The starting design was a 122-residue nanobody set against a mostly helical face of its target, a DUF4363 family protein from Bacillaceae. All structures and binding effects described here were computed, not measured.

Target sequence: MLKRLFQIMVIMSLITGCSATKETKETFHDQLSQLELSVNTGDWKQAKEQVKKIKKQYDRDLWKMQLLGEDNVYDMIPTSINQLKAAVKTQNRDEIIKQMETIKSYLSAIFGNQNK

Starting binder: DVQLVESGGGSVQAGGSLRLSCAASGRTSSLKYMAWFRQAPGKEREFVVAILLSSGSASYADSVKGRFTISVDNAKDTVYLQMNSLKPEDTAVYYCAANGSGAFRLEEMAYWGLGTQVTVSS

Folding the sequences together gives this model.
């Protein structure tokens, strides 16, 4: 009886977690698109601020990624964010694109490719 | 497969305002970014503003910050450029541009309008 009720609560949490993780993935993709806009328009002040927002969003949402049970993938994101920060400081557009795509790949591994 | 039509150009005295529109038609669901460029006589085409259609986030050239405002309507098929405190140096043909999926690149915008003339007299 208690075991069944606990299993039902875990299933309900997973369903709620899937909706929250889809929103989290979409938020990160939108922030990466905003960075792309800033970089491609040459707004380097805005680009630096956008990288800070991406880092803060990662820190805020890390617990969700840890709940999904992914091994090392979520731990690789901070390294890519740091490399992205450095690339923005040096205005290295090729490295920025590379690191953005790397982060998108990690997000897809964690949250699945729910986007069209 | 996407067509862009600008409107709202015209003549105005310095200090005046104009509002440009760019209506997209065709396969507009694939569009991700829209932008305005301008080209004054004898000059290279220059970037004015771009907007991410999904969020309304925008990036402006320094020369227009604080004076120009871009917006997207609810259908996200039309963007507007509100141009306030116009100066004679804003005189140009204004072009709407758009890009779809993939990386946004200013130099490689996929779709272009024919342009609308804006003239600001002193």
């Amino acid at each position: 009886m208690l075991k069944r009720l606990f299993q039902i609560m875990v299933i309900m949490s997973l369903i709620t977690g899937c909706s929250a993780t889809k929103e989290t993935k979409e938020t990160f993709h939108d922030q990466l698109s905003q960075l792309e806009l800033s970089v491609n328009t040459g707004d380097w002040k805005q680009a630096k601020e956008q990288v800070k927002k991406i880092k803060k969003q990662y820190d805020r949402d890390l617990w969700k990624m840890q709940l999904l049970g992914e091994d090392n993938v979520y731990d690789m994101i901070p390294t890519s964010i740091n490399q992205l920060k450095a690339a923005v400081k040096t205005q290295n557009r090729d490295e920025i694109i590379k690191q953005m795509e790397t982060i998108k790949s990690y997000l897809s591994a964690i949250f699945g490719n729910q986007n069209k | 497969d996407v067509q862009l039509v600008e409107s709202g150009g015209g003549s105005v005295q310095a200090g005046g305002s104009l509002r440009l529109s760019c209506a997209a038609s065709g396969r507009t669901s694939s569009l991700k970014y829209m932008a305005w460029f301008r080209q004054a006589p004898g000059k290279e085409r220059e970037f004015v503003v771009a907007i991410l259609l999904s969020s309304g986030s925008a990036s402006y050239a320094d020369s227009v910050k604080g004076r120009f405002t871009i917006s997207v309507d609810n259908a996200k098929d039309t963007v507007y450029l509100q141009m306030n405190s116009l100066k004679p140096e804003d005189t140009a043909v204004y072009y709407c541009a758009a890009n779809g999926s993939g990386a946004f690149r200013l130099e490689e915008m996929a779709y272009w309008g024919l342009g609308t003339q804006v003239t600001v007299s002193s």

Numbering runs sequentially along each chain, with no antibody scheme. The binder's CDR1 loop hydrogen-bonded to target S33 and E36, CDR2 stretched from target D30 to T41, and CDR3 covered target E36, L37, N40 and T41. In the framework, F47 rested on target T41 and K65 formed a salt bridge with target D43.

## Variant 1

With L52F in CDR2 and F104Q in CDR3, predicted binding was greatly reduced. L52 had lain against target S33 and Q34, and F104 against target E36, L37 and N40. No reliable complex emerged. Polar glutamine may have covered the target's leucine poorly, though neither substitution was tested alone.

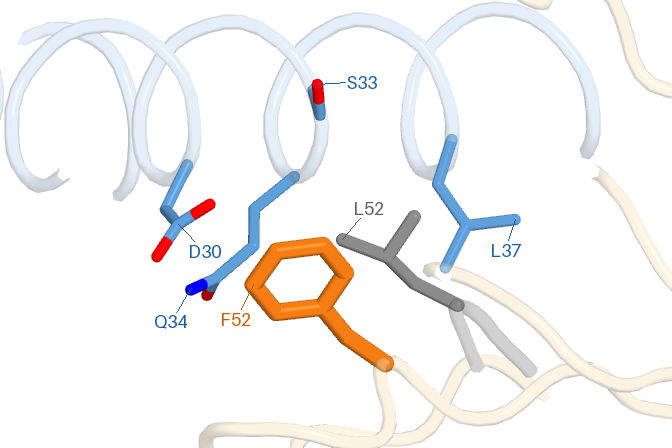
L52F, old side chain gray and new orange, with target D30, S33, Q34 and L37 in blue. Throughout, dashed lines are the polar contacts of just the one model drawn; the description keeps to bonds found in a majority of the models.

## Variant 2

For the CDR2 variant A50D with S55R, the modelled interface bound far worse. A50 had only grazed target L37 and T41, and S55 target D30 and Q34. The binder's placement became uncertain, perhaps because burying a carboxylate beside leucine is costly.

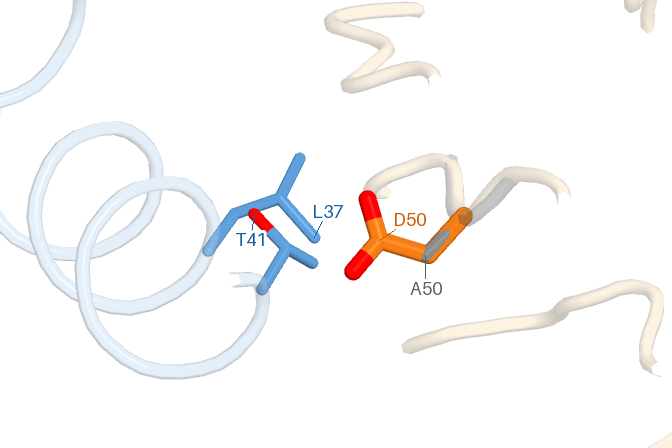
A50D, overlaid on the earlier pose, near target L37 and T41.

## Variant 3

The prediction for Y33W in CDR1 with G102K in CDR3 was, in brief, far worse. Y33 had hydrogen-bonded to target E36 and the S33 backbone, while G102 brushed that glutamate. No dependable arrangement remained, and either larger side chain could have caused crowding.

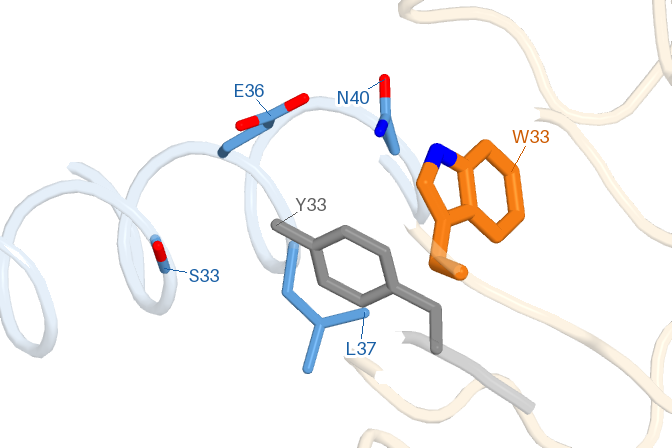
Y33W beside target S33, E36, L37 and N40.

## Variant 4

When S59E was made in CDR2 and L106F in CDR3, predicted binding fell steeply. S59 had hydrogen-bonded to target T41, and L106 had touched target N40 and T41. The model left docking unresolved, but the new glutamate may have repelled nearby target D43.

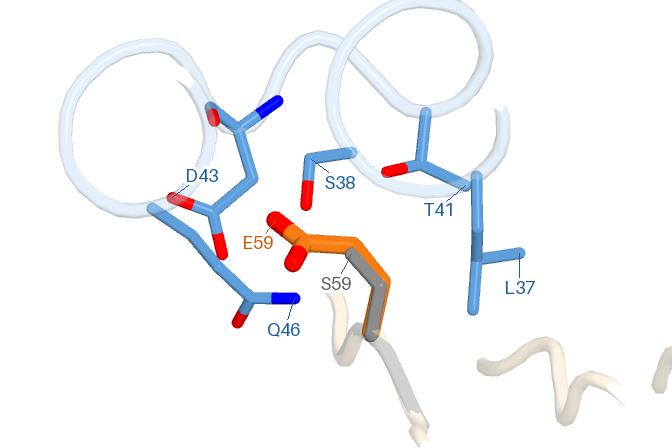
S59E, overlaid on the earlier pose, near target T41, D43 and Q46.

## Variant 5

The variant carrying L52M and S59N lost much of its predicted affinity. These CDR2 positions had met target S33, Q34 and T41, and no trustworthy complex replaced that arrangement. Both substitutions roughly preserved polarity, suggesting that shape mattered.

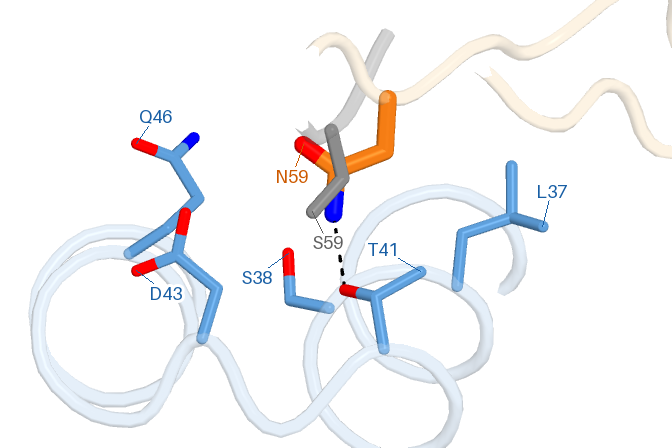
S59N near target S38, T41 and D43.

## Variant 6

As for Y33F with S59M, the binder was expected to hold far more loosely. Each substitution removed a hydroxyl from a hydrogen-bonding residue, Y33 having engaged target S33 and E36, and S59 target T41. Without a credible docked structure, those losses could not be separated from methionine's bulk.

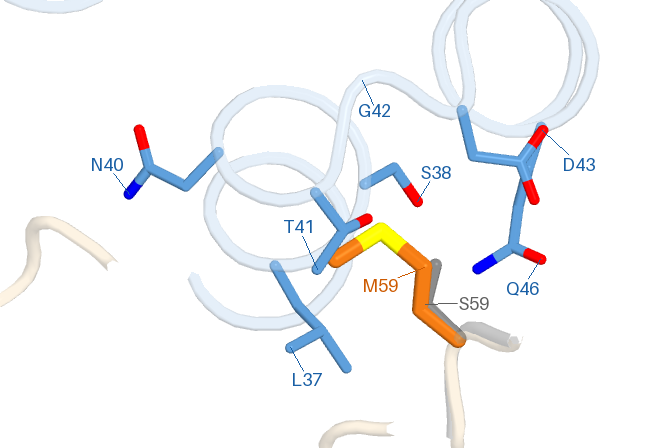
S59M, overlaid on the earlier pose, near target L37, T41 and D43.

## Variant 7

With K32G in CDR1 and F104L in CDR3, computed binding was sharply reduced. Glycine removed the side chain that had hydrogen-bonded to target S33, and leucine offered less surface to target E36, L37 and N40. Either might explain why the binder found no settled position.

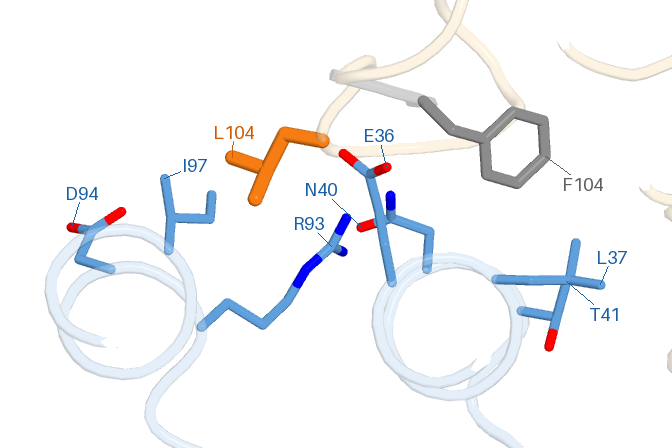
F104L, overlaid on the earlier pose, near target E36, L37 and N40.

## Variant 8

For L52F with F104W, the predicted interface bound far worse. Both substitutions enlarged side chains already pressed against the target helix between S33 and N40. Poor fit was plausible, but the model was too uncertain to show it, and the starting design remained the best so far.

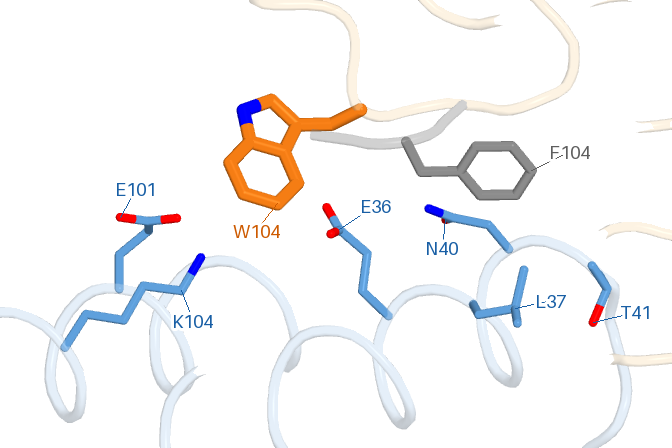
F104W, overlaid on the earlier pose, near target E36, L37 and N40.

## Variant 9

The prediction for S57Y in CDR2 with A103Y in CDR3 was, in a word, better. S57 had touched only target Q34, whereas Y57 also reached target L37 and hydrogen-bonded to S38 and Q50. Where A103 had skimmed target E36, Y103 made a backbone hydrogen bond to it, lay against target I97 and E101, and hydrogen-bonded to the latter.

Both tyrosines apparently bridged gaps, their rings supplying surface and their hydroxyls reaching polar partners. Although binder S54 lost its bond to target D30, the pair was carried forward.

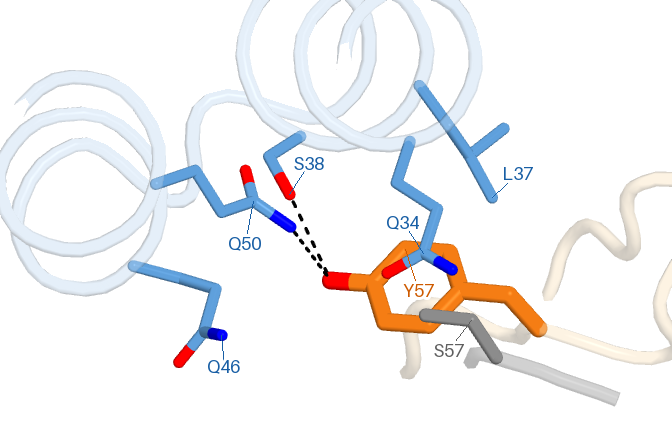
S57Y with target Q34, L37, S38, Q46 and Q50.

## Variant 10

When Y33R and L106I were made in this new design, predicted binding dropped heavily. Y33 had covered target E36 and L37, and L106 target N40 and T41. No convincing complex formed. Arginine might complement the glutamate, but probably replaced an aromatic ring poorly against leucine.

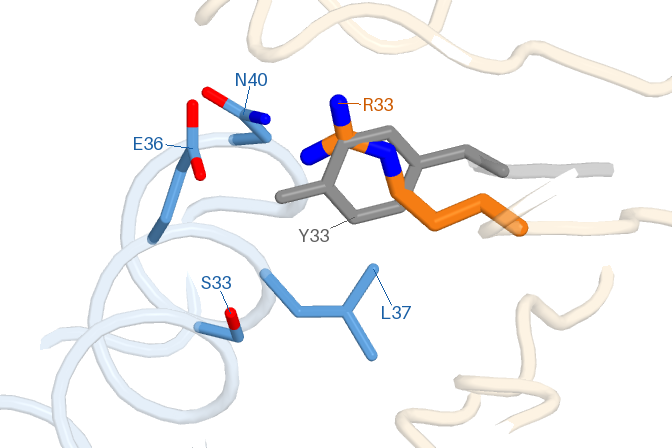
Y33R beside target S33, E36, L37 and N40.

## Variant 11

The variant carrying S55T and F104Y gained predicted affinity. T55 exchanged serine's hydrogen bond to target D30 for one to Q34 and nestled against both, plausibly helped by its methyl group. Y104 made fewer contacts than phenylalanine, retaining only its packing against target N40.

Elsewhere, binder Y57 and the A58 backbone gained hydrogen bonds to target Q46, and binder S59 to target D43. The benefit may therefore have come from a reseated CDR2. Both substitutions were kept.

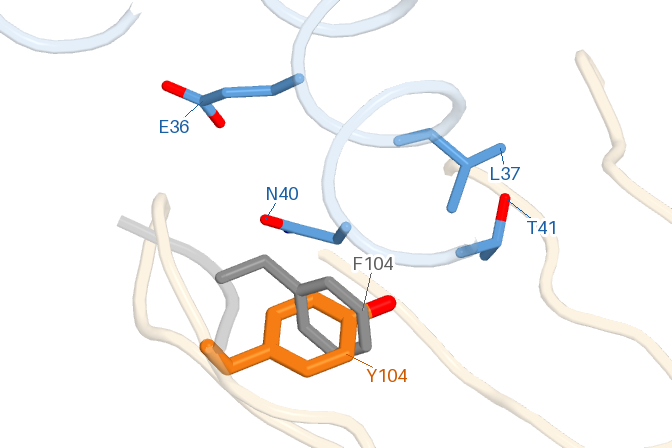
F104Y with target E36, L37, N40 and T41.

## Variant 12

As for Y33F with Y104F, the binder was predicted to hold about as tightly as the best design so far. F33 lost tyrosine's hydrogen bonds but lay against target E36 and L37, while F104 recovered its original contacts with target E36, L37 and N40. Gains and losses may have cancelled, and neither substitution was kept.

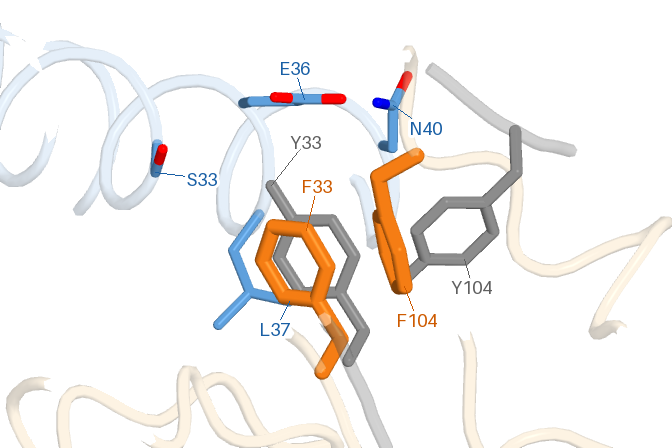
Y33F and Y104F with target S33, E36, L37 and N40.

## Variant 13

With Y103H and E107F in CDR3, modelled binding was greatly reduced. Y103 had spread across target E36, I97, M100 and E101, whereas the smaller histidine scarcely reached E101. Binder E107 by now lacked a stable partner, and F107 gained contact with target N40. That apparently could not offset the lost surface and the loss of CDR2's bonds to target Q46.

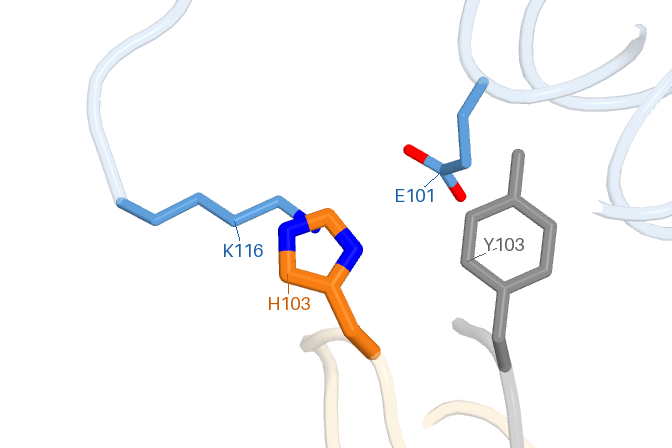
Y103H near target E101 and K116, with the old binder overlaid on the new pose.

## Variant 14

For K32R with E107F, the computed interface bound far worse. R32 preserved lysine's hydrogen bond to target S33, salt bridge to E36 and proximity to the target's like-charged K104. F107 made no lasting contact, so local changes did not explain the result. CDR2 again lost its bonds to target Q46, casting suspicion on the shared E107F without isolating it.

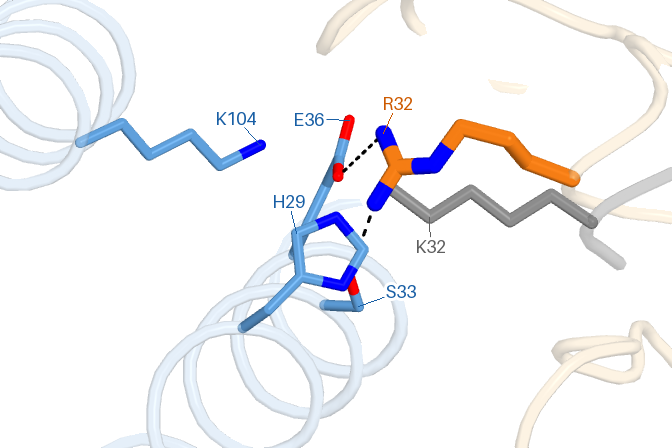
K32R with target H29, S33, E36 and K104.

## Variant 15

The predicted verdict on L52Y in CDR2 with M109Y in CDR3 was, in a word, better. Y52 kept leucine's contacts with target S33 and Q34 and extended to D30, adding packing and a hydrogen bond, as suits a hydroxyl facing a carboxylate. Binder K32 and A50 gained packing against target S33 and L37, respectively, while binder T55 lost its packing against target Q34.

Position 109 had no persistent contact before or after, making Y52 the likelier contributor. Both substitutions were carried forward.

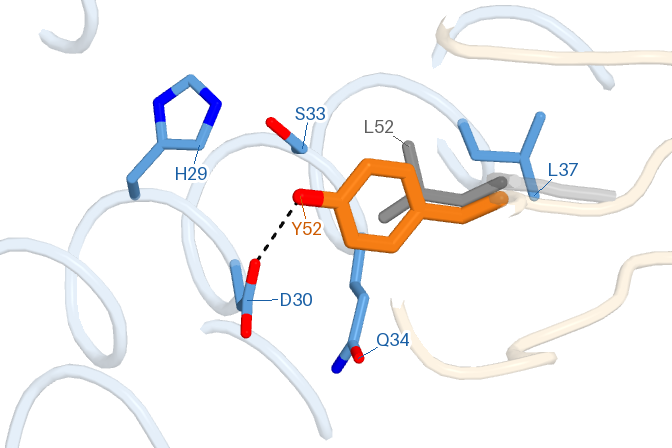
L52Y with target D30, S33 and Q34.

## Variant 16

When I51L and Y57P were made in CDR2, predicted binding fell sharply. I51 had merely grazed target L37, but Y57 had engaged target Q34, S38 and Q46. Proline removed both ring and hydroxyl and may have distorted the backbone. The binder could not be reliably placed.

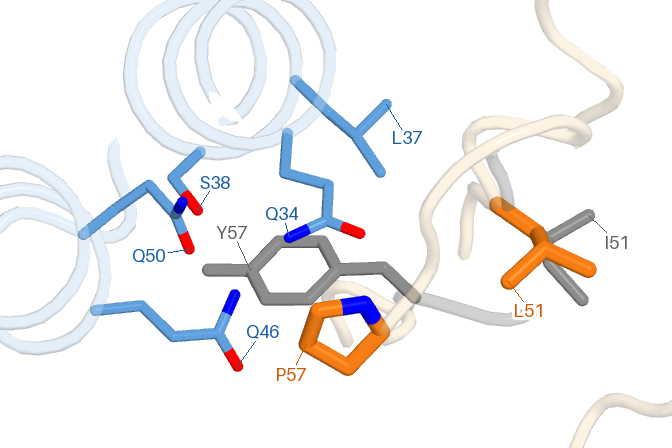
Y57P and I51L, overlaid on the earlier pose, near target Q34, L37, S38 and Q46.

## Variant 17

The variant carrying Y57S and Y104F lost much of its predicted affinity. Y104 had engaged target N40, and Y57 had spanned target Q34 to Q46, probably beyond serine's reach. Although both substitutions restored starting residues, no dependable complex resulted, suggesting that their fit depended on the surrounding sequence.

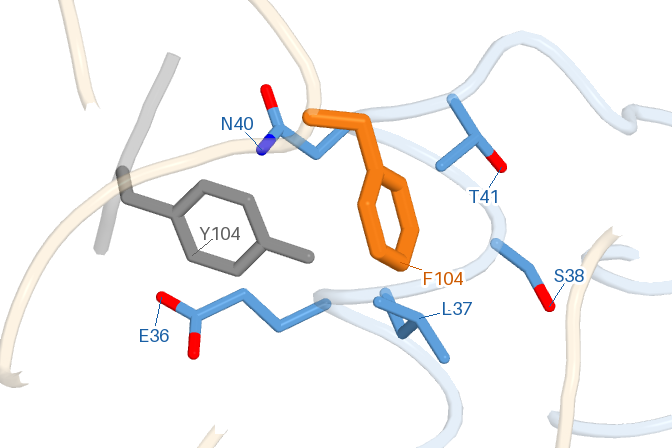
Y104F, overlaid on the earlier pose, near target E36, L37 and N40.

## The resulting design

Variant 15 was the best overall, with far better predicted binding than the start. It carried L52Y, S55T, S57Y, A103Y, F104Y and M109Y.

Final binder: DVQLVESGGGSVQAGGSLRLSCAASGRTSSLKYMAWFRQAPGKEREFVVAIYLSTGYASYADSVKGRFTISVDNAKDTVYLQMNSLKPEDTAVYYCAANGSGYYRLEEYAYWGLGTQVTVSS

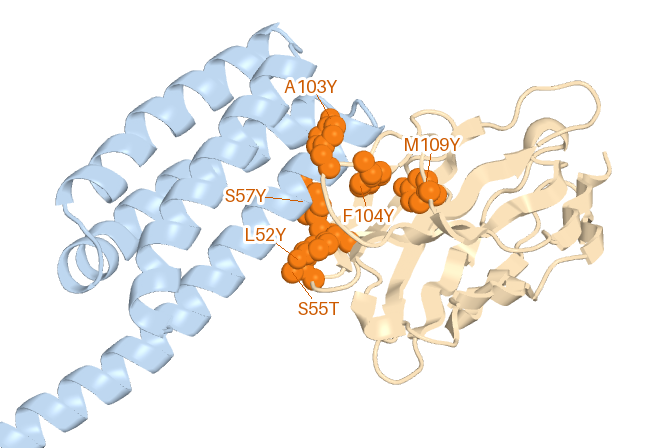
The final complex, target pale blue and binder pale orange, with side chains changed from the start as orange spheres.

The predictions favored side chains that combined packing with hydrogen bonding on this largely polar face. In CDR2, that meant Y52 and T55 against target D30 and Q34, and Y57 reaching target S38 and Q46. In CDR3, it meant Y103 over target E36 and I97, and Y104 at target N40. Binder position 33 supplied a six-membered aromatic ring over target E36 and L37, its hydroxyl dispensable in one pairing. Binder F47, S59 and L106 surrounded target T41, while the positively charged K32 and K65 paired with target E36 and D43.

The predictions disfavored variants that shrank binder residue 57 or 103, enlarged S59, put charge at 33 or 50, placed phenylalanine at 107, or departed from phenylalanine or tyrosine at 104. Because substitutions always came in pairs, each of these preferences remains an inference.